Researcher: The target is an HTH hxlR-type domain-containing protein.

Target sequence: MPYKGYGQYCPLALAAEVLCERWTLLVISRVIDGCTRFNEIHRGVPKISATLLSQRLSSLEHAGLITRRALENGRGFSYELTDAGRELDPIIMSLAVWGQKWSRDMETEDLDPAFLAWSMHTRLNVEAMPAHRIVMEFAFSGTHKGLSRFWLVVEDGHVDMCLKYPGLEVDVAISSDIRRFVEAWRGIRDLRSEIASGQVSVSGSTAYRRALPDWLMLSALALFPRQTGNEAGAGEPHIARTG

Starting minibinder: MKEYRRRFNKLLFLLYKRVEEKGESPQAFKSFEDYLELSEMFRKKWESGKPVDLEEILDEFFER

The two are predicted to dock like this:
């Protein structure tokens, strides 16, 4: 294959040959997060094509950051981190913390309900939830397509994310403008305040509505500040904080 | 792997709740080094093979 490097011996340049290809940081982040199967990884990077995802995983394997293991009964492959791949965890987290603080504000096309569903399903506090099945419906306005819905079905400590109606009776329904909800998810707004004011609307039994905030473990990035006010001469910097 | 992540995410949520209960800013991490320290404390407990007490980890974290 043609050489695609920077032609520079610096270890940063060599690392960038692998890590700075589009999608690569997001793909390996899903493996670091515990995804092991192709379709599982794909759900956590919804807008990557299947072909490109396959190419990125092959590149990561060739770089020695993940291994691919055939599953029994010919049921495909499992992806696992190598020691080198595991060392990227704090590095990628540090980059995400930088992004929380300094990256541009979200635009409508960034407010992807499929990624939000994926993120939320990995962060449900299932130990605080009832032992029986709970079906949660989320309805978000202000998405690129207008109104988007998804469901989280929690049963036996397992969370299924459904982008299509699962045909099950809904126990708890949450609705909100998606930008406002994602800002709460990232700790820029206070989720409990948004629920109390009705800006995040919650319906269901009184017991479930009261328990809901304990079921939703916010993004880890909610624990880190976001810098605002990078506007010269416009006014004092302002960091939107919720707490 | 998934259980490790789930329990670590629970630790971070409990941290958030402690800061929220004080009515202060949720800046639990003043620096990335604080995050790394907590992450390492969790890893050590996890690797011991004994039941992991998340509240004990947080007590130790706040006392340092």
């Amino acid at each position: 294959m043609p050489y695609k490097g920077y032609g520079q011996y610096c270890p940063l340049a060599l690392a960038a040959e692998v890590l700075c290809e589009r999608w690569t940081l997001l793909v390996i982040s899903r493996v670091i997060d515990g995804c092991t199967r192709f379709n599982e990884i794909h759900r956590g990077v919804p807008k990557i094509s299947a072909t490109l995802l396959s190419q990125r995983l092959s590149s990561l394997e060739h770089a020695g950051l993940i291994t691919r293991r055939a599953l029994e009964n010919g049921r495909g492959f499992s992806y696992e981190l190598t020691d080198a791949g595991r060392e990227l965890d704090p590095i990628i987290m540090s980059l995400a913390v930088w992004g929380q603080k300094w990256s541009r504000d979200m635009e409508t096309e960034d407010l992807d309900p499929a990624f939000l569903a994926w993120s939320m399903h990995t962060r449900l506090n299932v130990e605080a939830m009832p032992a029986h099945r709970i079906v949660m419906e989320f309805a978000f306005s202000g998405t690129h397509k207008g109104l988007s819905r998804f469901w989280l079905v929690v049963e036996d400590g397992h969370v299924d994310m459904c982008l299509k109606y699962p045909g099950l009776e809904v126990d708890v329904a949450i609705s909100s403008d998606i930008r406002r909800f994602v800002e709460a998810w990232r700790g820029i707004r206070d989720l409990r305040s948004e629920i109390a004011s009705g800006q995040v609307s919650v319906s269901g039994s009184t017991a479930y509505r009261r328990a809901l905030p304990d079921w939703l473990m916010l993004s880890a990035l909610a624990l880190f500040p976001r810098q605002t006010g990078n506007e010269a001469g416009a006014g004092e910097p302002h960091i939107a904080r919720t707490g | 792997m998934k259980e490790y992540r789930r329990r670590f995410n629970k630790l971070l949520f409990l941290l958030y709740k402690r800061v929220e209960e004080k009515g202060e800013s949720p800046q639990a991490f003043k620096s990335f080094e604080d995050y790394l320290e907590l992450s390492e404390m969790f890893r050590k407990k996890w690797e011991s093979g004994k039941p992991v007490d998340l509240e004990e980890i947080l007590d130790e974290f706040f006392e340092r």

Modeller: The structures, and the direction in which each swap moves binding, are computed predictions that no measurement has confirmed.

Researcher: The first round makes two swaps in the binder, F13→Y and L36→M. What happens?

Modeller: The pair is predicted to be tolerated, with no real gain. In the binder's first helix, F13 rests against target D214 and M217. Tyrosine keeps the M217 contact and forms a hydrogen bond to the backbone of D214. In the second helix, methionine at 36 settles onto target P90, which leucine only grazes. Binder K10, however, loses its contact with M217. The starting design remains the baseline.

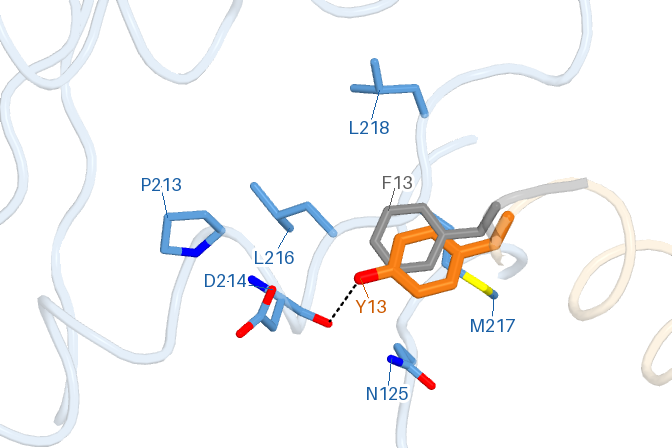
Binder F13→Y near target D214 and M217, with the old side chain gray, the new one orange and target residues blue. Each close-up shows one of several predicted models, with close polar atoms joined by dashes; some don't hold up in repeat predictions, and the text doesn't count them.

Researcher: What about R7→K in the binder's first helix?

Modeller: It is predicted to bind about as well as the baseline. Arginine forms a salt bridge with target E127, while the shorter lysine finds no lasting partner. That bridge seems dispensable, perhaps because binder K10 also pairs with E127. The swap is not kept.

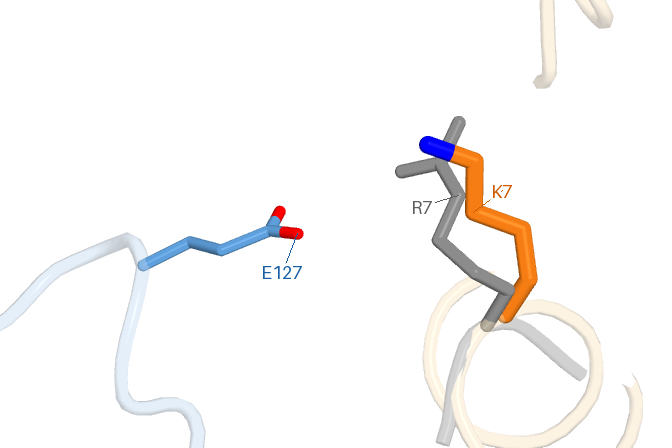
Binder R7→K beside target E127.

Researcher: And R5→Y together with F29→W?

Modeller: That design is predicted to bind worse, so both are dropped. Binder R5 lies against target D33, hydrogen-bonds to the I32 backbone and pairs with D89. In the binder's loop, F29 sits on target L223 and F224. The variant cannot be placed reliably, so its contacts are unknown. Either the lost charge or the bulkier ring could be responsible.

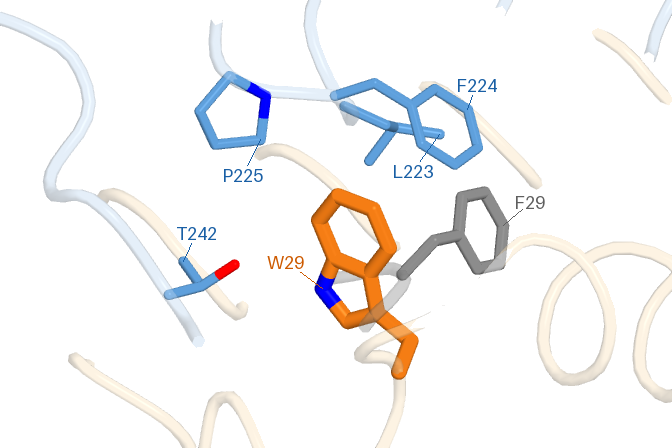
Binder F29→W with target L223, F224 and P225.

Researcher: How does the binder fare with K2→N and L12→K?

Modeller: It is far inferior by the score. In the baseline, binder K2 touches target G34 and forms a salt bridge with E40, while binder L12 nestles against target A220 and L223. Again there is no trustworthy placement of the variant. Putting a charge on that nonpolar patch is plausibly costly, but its effect cannot be separated from losing the lysine at 2. Neither swap stays.

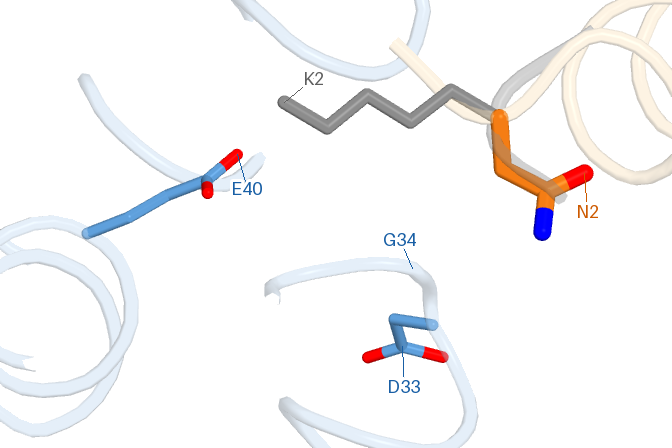
Binder K2→N near target D33, G34 and E40, with the variant laid onto the earlier design's pose.

Researcher: What does Q27→S do in the binder's loop?

Modeller: It is predicted to be tolerated, and the baseline stands. Glutamine only brushes target L223 and P225, and serine is similarly peripheral, also skimming F224. Binder A28 gains a contact with L223, while binder R5 loses its hydrogen bond to target I32 and binder K10 leaves target M217.

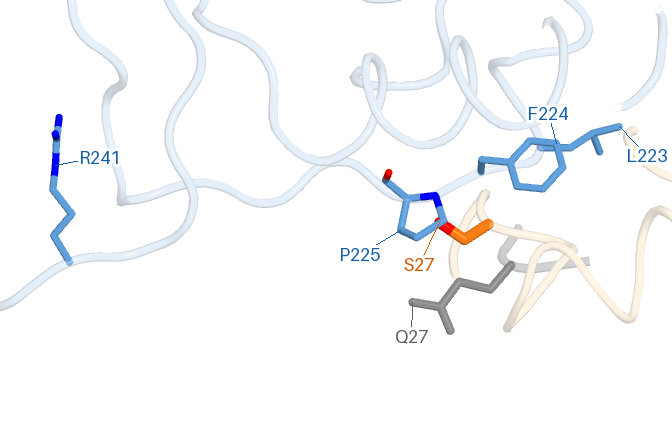
Binder Q27→S alongside target L223, F224 and P225.

Researcher: Next is S39→K, in the binder's second helix.

Modeller: This is predicted to bind better. Serine has no stable contact with the target, whereas lysine reaches target D89 and forms a salt bridge. Its length and positive charge probably let it use an acidic site that serine cannot. Binder R5 also gains a hydrogen bond to the backbone of target D33. K39 joins the baseline.

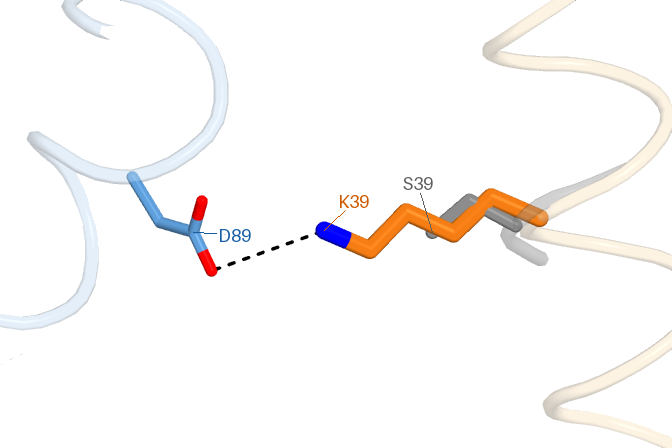
Binder S39→K with target D89.

Researcher: And Y16→R, back in the first helix?

Modeller: The swap is predicted to be advantageous and is carried forward with K39. Both tyrosine and arginine lie against target L218 and L223, so the contacts do not explain the gain. Arginine's long aliphatic stem can cover leucines, and its charge may suit nearby target D190, though no salt bridge is modelled there.

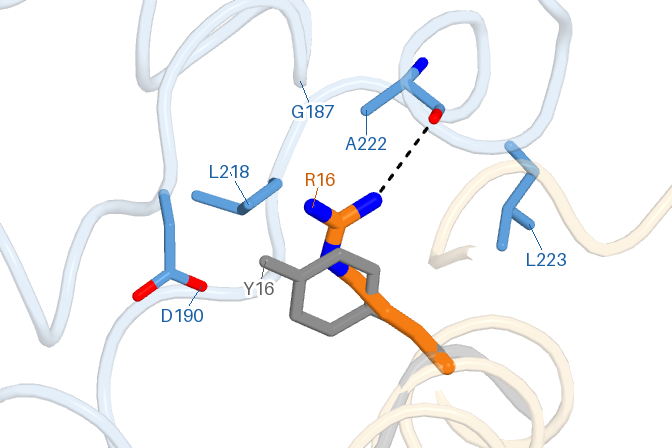
Binder Y16→R among target D190, L218 and L223.

Researcher: What comes of F13→I?

Modeller: The design is predicted to bind far worse, so F13 stays. Isoleucine keeps target M217 but exchanges D214 for N125. Its binder neighbours lose packing too: N9 against target R123, K10 against N125, and L12 against A220. The likely reading is that a short, branched side chain cannot fill the space of a flat ring, and that this unsettles the surrounding helix face.

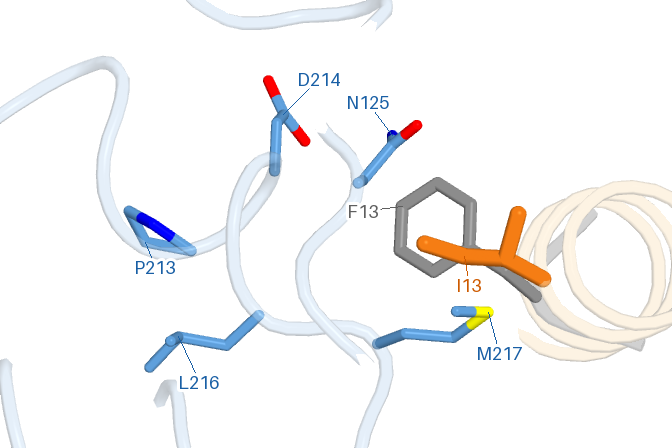
Binder F13→I near target N125, D214 and M217.

Researcher: This round combines K10→D and E20→S. How does it go?

Modeller: Together they are predicted to be severely damaging, and neither is kept. Binder K10 hydrogen-bonds to target N125, lies along N125 and M217, and pairs with E127. Aspartate gives up all of that and puts a negative charge near E127. Serine at 20 removes a like-charge encounter with target D190 but makes no steady contact. Binder K2, N9 and L12 lose contacts as well. The charge reversal is the likelier cause, although it is not tested alone.

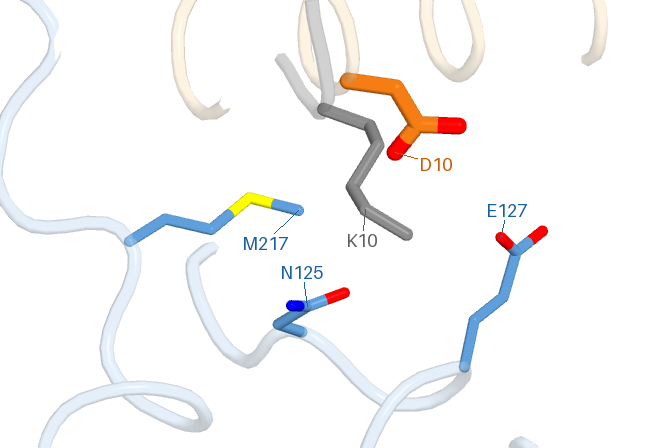
Binder K10→D with target N125, E127 and M217.

Researcher: What about N9→L with F29→Q?

Modeller: By the score this is far inferior, and the baseline holds. Leucine at 9 still touches target R123 but cannot make asparagine's hydrogen bond. Glutamine at 29 loses the ring's contacts with target L223 and F224, along with a backbone hydrogen bond to L223. The binder shifts, its R16 and A28 also let go of L223, and its R5 ends up near the like-charged R123. Either swap could contribute.

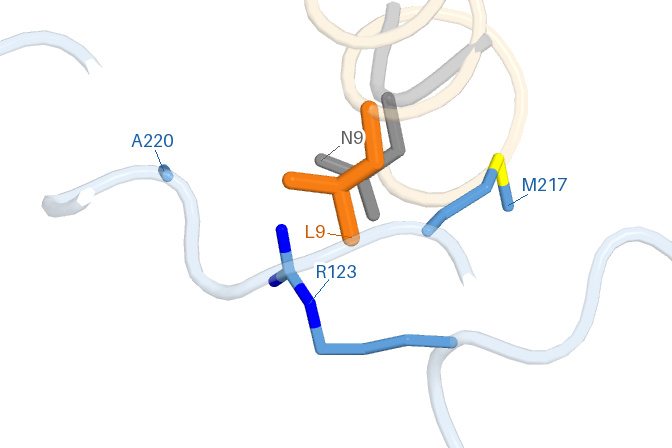
Binder N9→L beside target R123, M217 and A220.

Researcher: How does F13→Y do on its own?

Modeller: Predicted binding is essentially unchanged, so the baseline keeps phenylalanine. Tyrosine stays against target M217 and hydrogen-bonds to D214. Set beside the isoleucine result, this suggests that the aromatic ring is what matters, with the hydroxyl adding little.

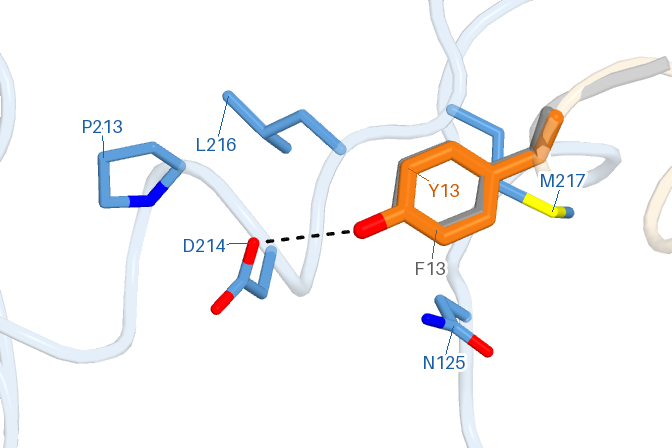
Binder F13→Y near target N125, D214 and M217.

Researcher: And L36→R in the second helix?

Modeller: It is predicted to be tolerated but is not adopted. Leucine only skims target P90, and arginine holds no steady contact. Binder K2 loses its bridge to target E40, and binder K10 its hydrogen bond to target N125, without evident cost. Position 36 appears permissive in this baseline.

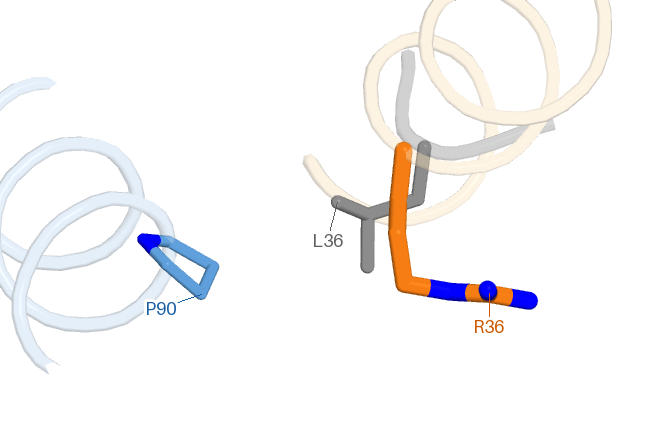
Binder L36→R next to target P90.

Researcher: What do F32→V and D34→E do together?

Modeller: The design is superior by the score, and both swaps enter the baseline. Binder F32 spans target P90, M93, S94 and V97. The smaller valine keeps all but P90, which binder L36 now covers, and binder R6 gains a contact with target V126. Neither acid at 34 engages the target steadily. A compact side chain at 32 may let the helix seat better, while glutamate generally favors a helix more than aspartate does, so the credit belongs to the pair.

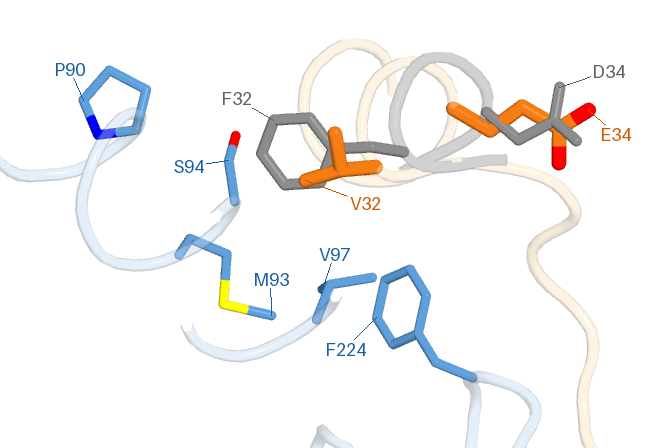
Binder F32→V and D34→E with target P90, M93, S94 and V97.

Researcher: What happens with F29→R in the loop?

Modeller: It is predicted to bind far worse and is discarded. Arginine keeps neither the packing against target L223 and F224 nor the backbone hydrogen bond to L223. The binder moves, and its R16 and A28 lose L223 too. New hydrogen bonds from binder Q27 to the backbones of target A222 and F224 do not compensate. As a lone swap, this suggests that phenylalanine anchors the loop on that hydrophobic patch.

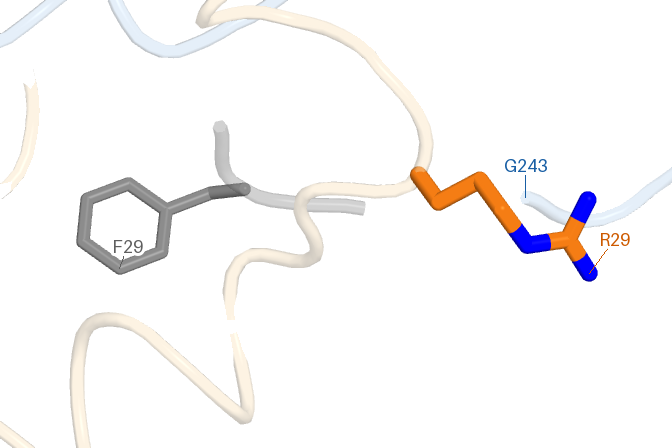
Binder F29→R with target G243, the old binder laid onto the new pose.

Researcher: And E20→K with E47→D?

Modeller: They come out level with the baseline by the score, so neither is retained. Lysine at 20 turns the like-charge approach to target D190 into a salt bridge, but it also sits near positive target R192. Those effects may cancel. Binder position 47 has no steady target contact in either form.

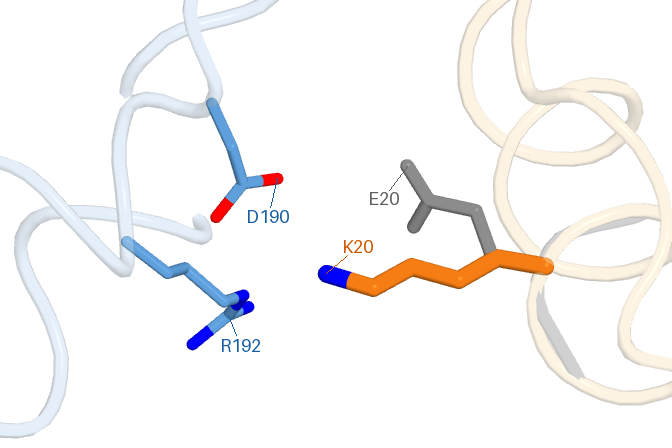
Binder E20→K near target D190 and R192.

Researcher: How about Y35→L in the second helix?

Modeller: That swap is predicted to be damaging, and Y35 remains. Leucine touches the same target residues, M93 and F224, but binder V32 loses M93 and binder R6 loses target V126. The broader aromatic ring may support the fit of the whole binder in a way leucine does not.

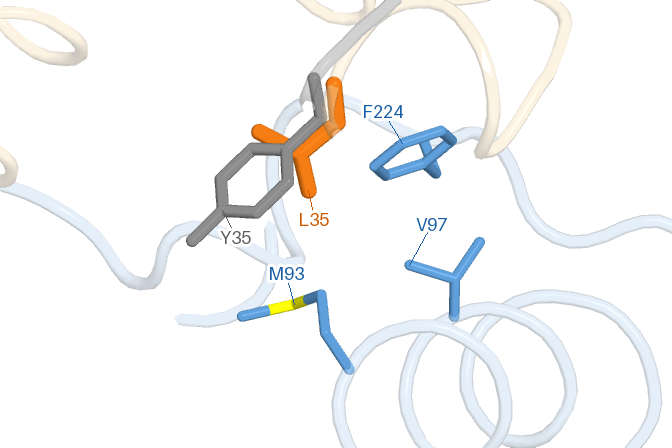
Binder Y35→L among target M93, V97 and F224.

Researcher: What does R16→Y do in the current baseline?

Modeller: Restoring tyrosine is predicted to be strongly damaging, so arginine stays. Tyrosine holds target L223 but not L218, which it does reach in the starting design. Binder R5 loses its hydrogen bond to target D33, and binder R6 its contact with target V126. Binder E20 no longer sits close to target D190, but any relief is evidently too small. The preference for arginine thus holds in both backgrounds.

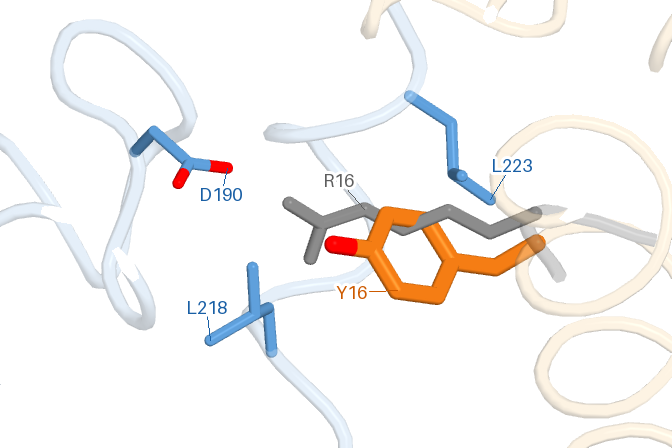
Binder R16→Y with target D190, L218 and L223.

Researcher: And R16→H together with K39→R?

Modeller: The pair is predicted to bind worse and is set aside. Histidine touches target L223 but loses L218, while arginine at 39 preserves the salt bridge to target D89. That points to the shorter, largely neutral side chain at 16, though the round does not isolate it.

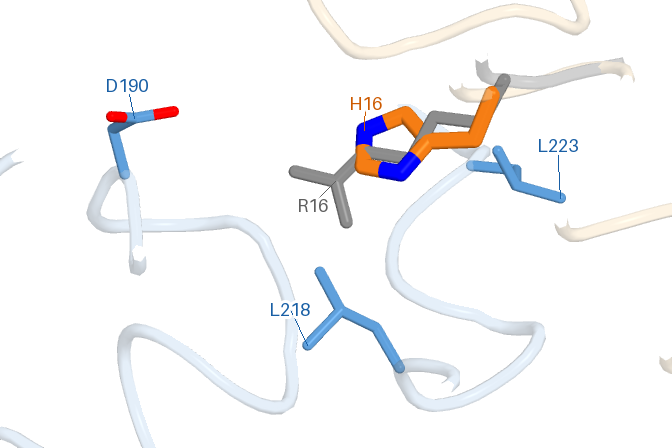
Binder R16→H beside target D190, L218 and L223.

Researcher: Which design is best overall?

Modeller: The one carrying Y16→R, F32→V, D34→E and S39→K. It is predicted to bind far better than the start, and its interface is modelled with confidence.

Final sequence: MKEYRRRFNKLLFLLRKRVEEKGESPQAFKSVEEYLELKEMFRKKWESGKPVDLEEILDEFFER

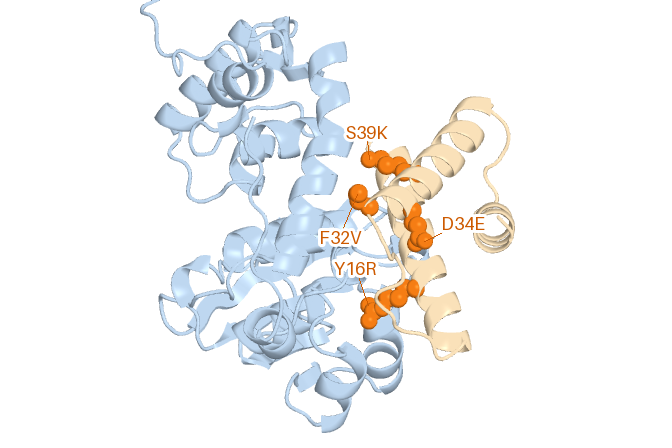
The whole final complex, with the target pale blue, the binder pale orange and the side chains that differ from the start as orange spheres.

Researcher: So what does this target want from a binder?

Modeller: The predictions favor aromatic rings on its nonpolar patches: phenylalanine at binder 29 against target L223 and F224, phenylalanine or tyrosine at 13 against target D214 and M217, and tyrosine at 35 against target M93 and F224. Compact valine at 32 suits target M93, S94 and V97, at least when paired with binder E34.

Around these, they favor long, positive side chains: arginine at 16 across target L218 and L223, lysine at 39 for target D89, and probably lysine at 10 for target N125 and E127. Binder K2, R5, N9 and L12 are prudent to keep, although they change only in paired swaps. Binder positions 7, 20, 27, 36 and 47 look more forgiving.

The predictions argue against arginine at 29, aliphatic replacements for the rings at 13 and 35, and tyrosine at 16. With less certainty, they also disfavor glutamine or tryptophan at 29, histidine at 16, an acid at 10 and lysine at 12. An extra hydrogen bond or salt bridge does not by itself promise better predicted binding, especially when it comes with lost packing or a like charge nearby.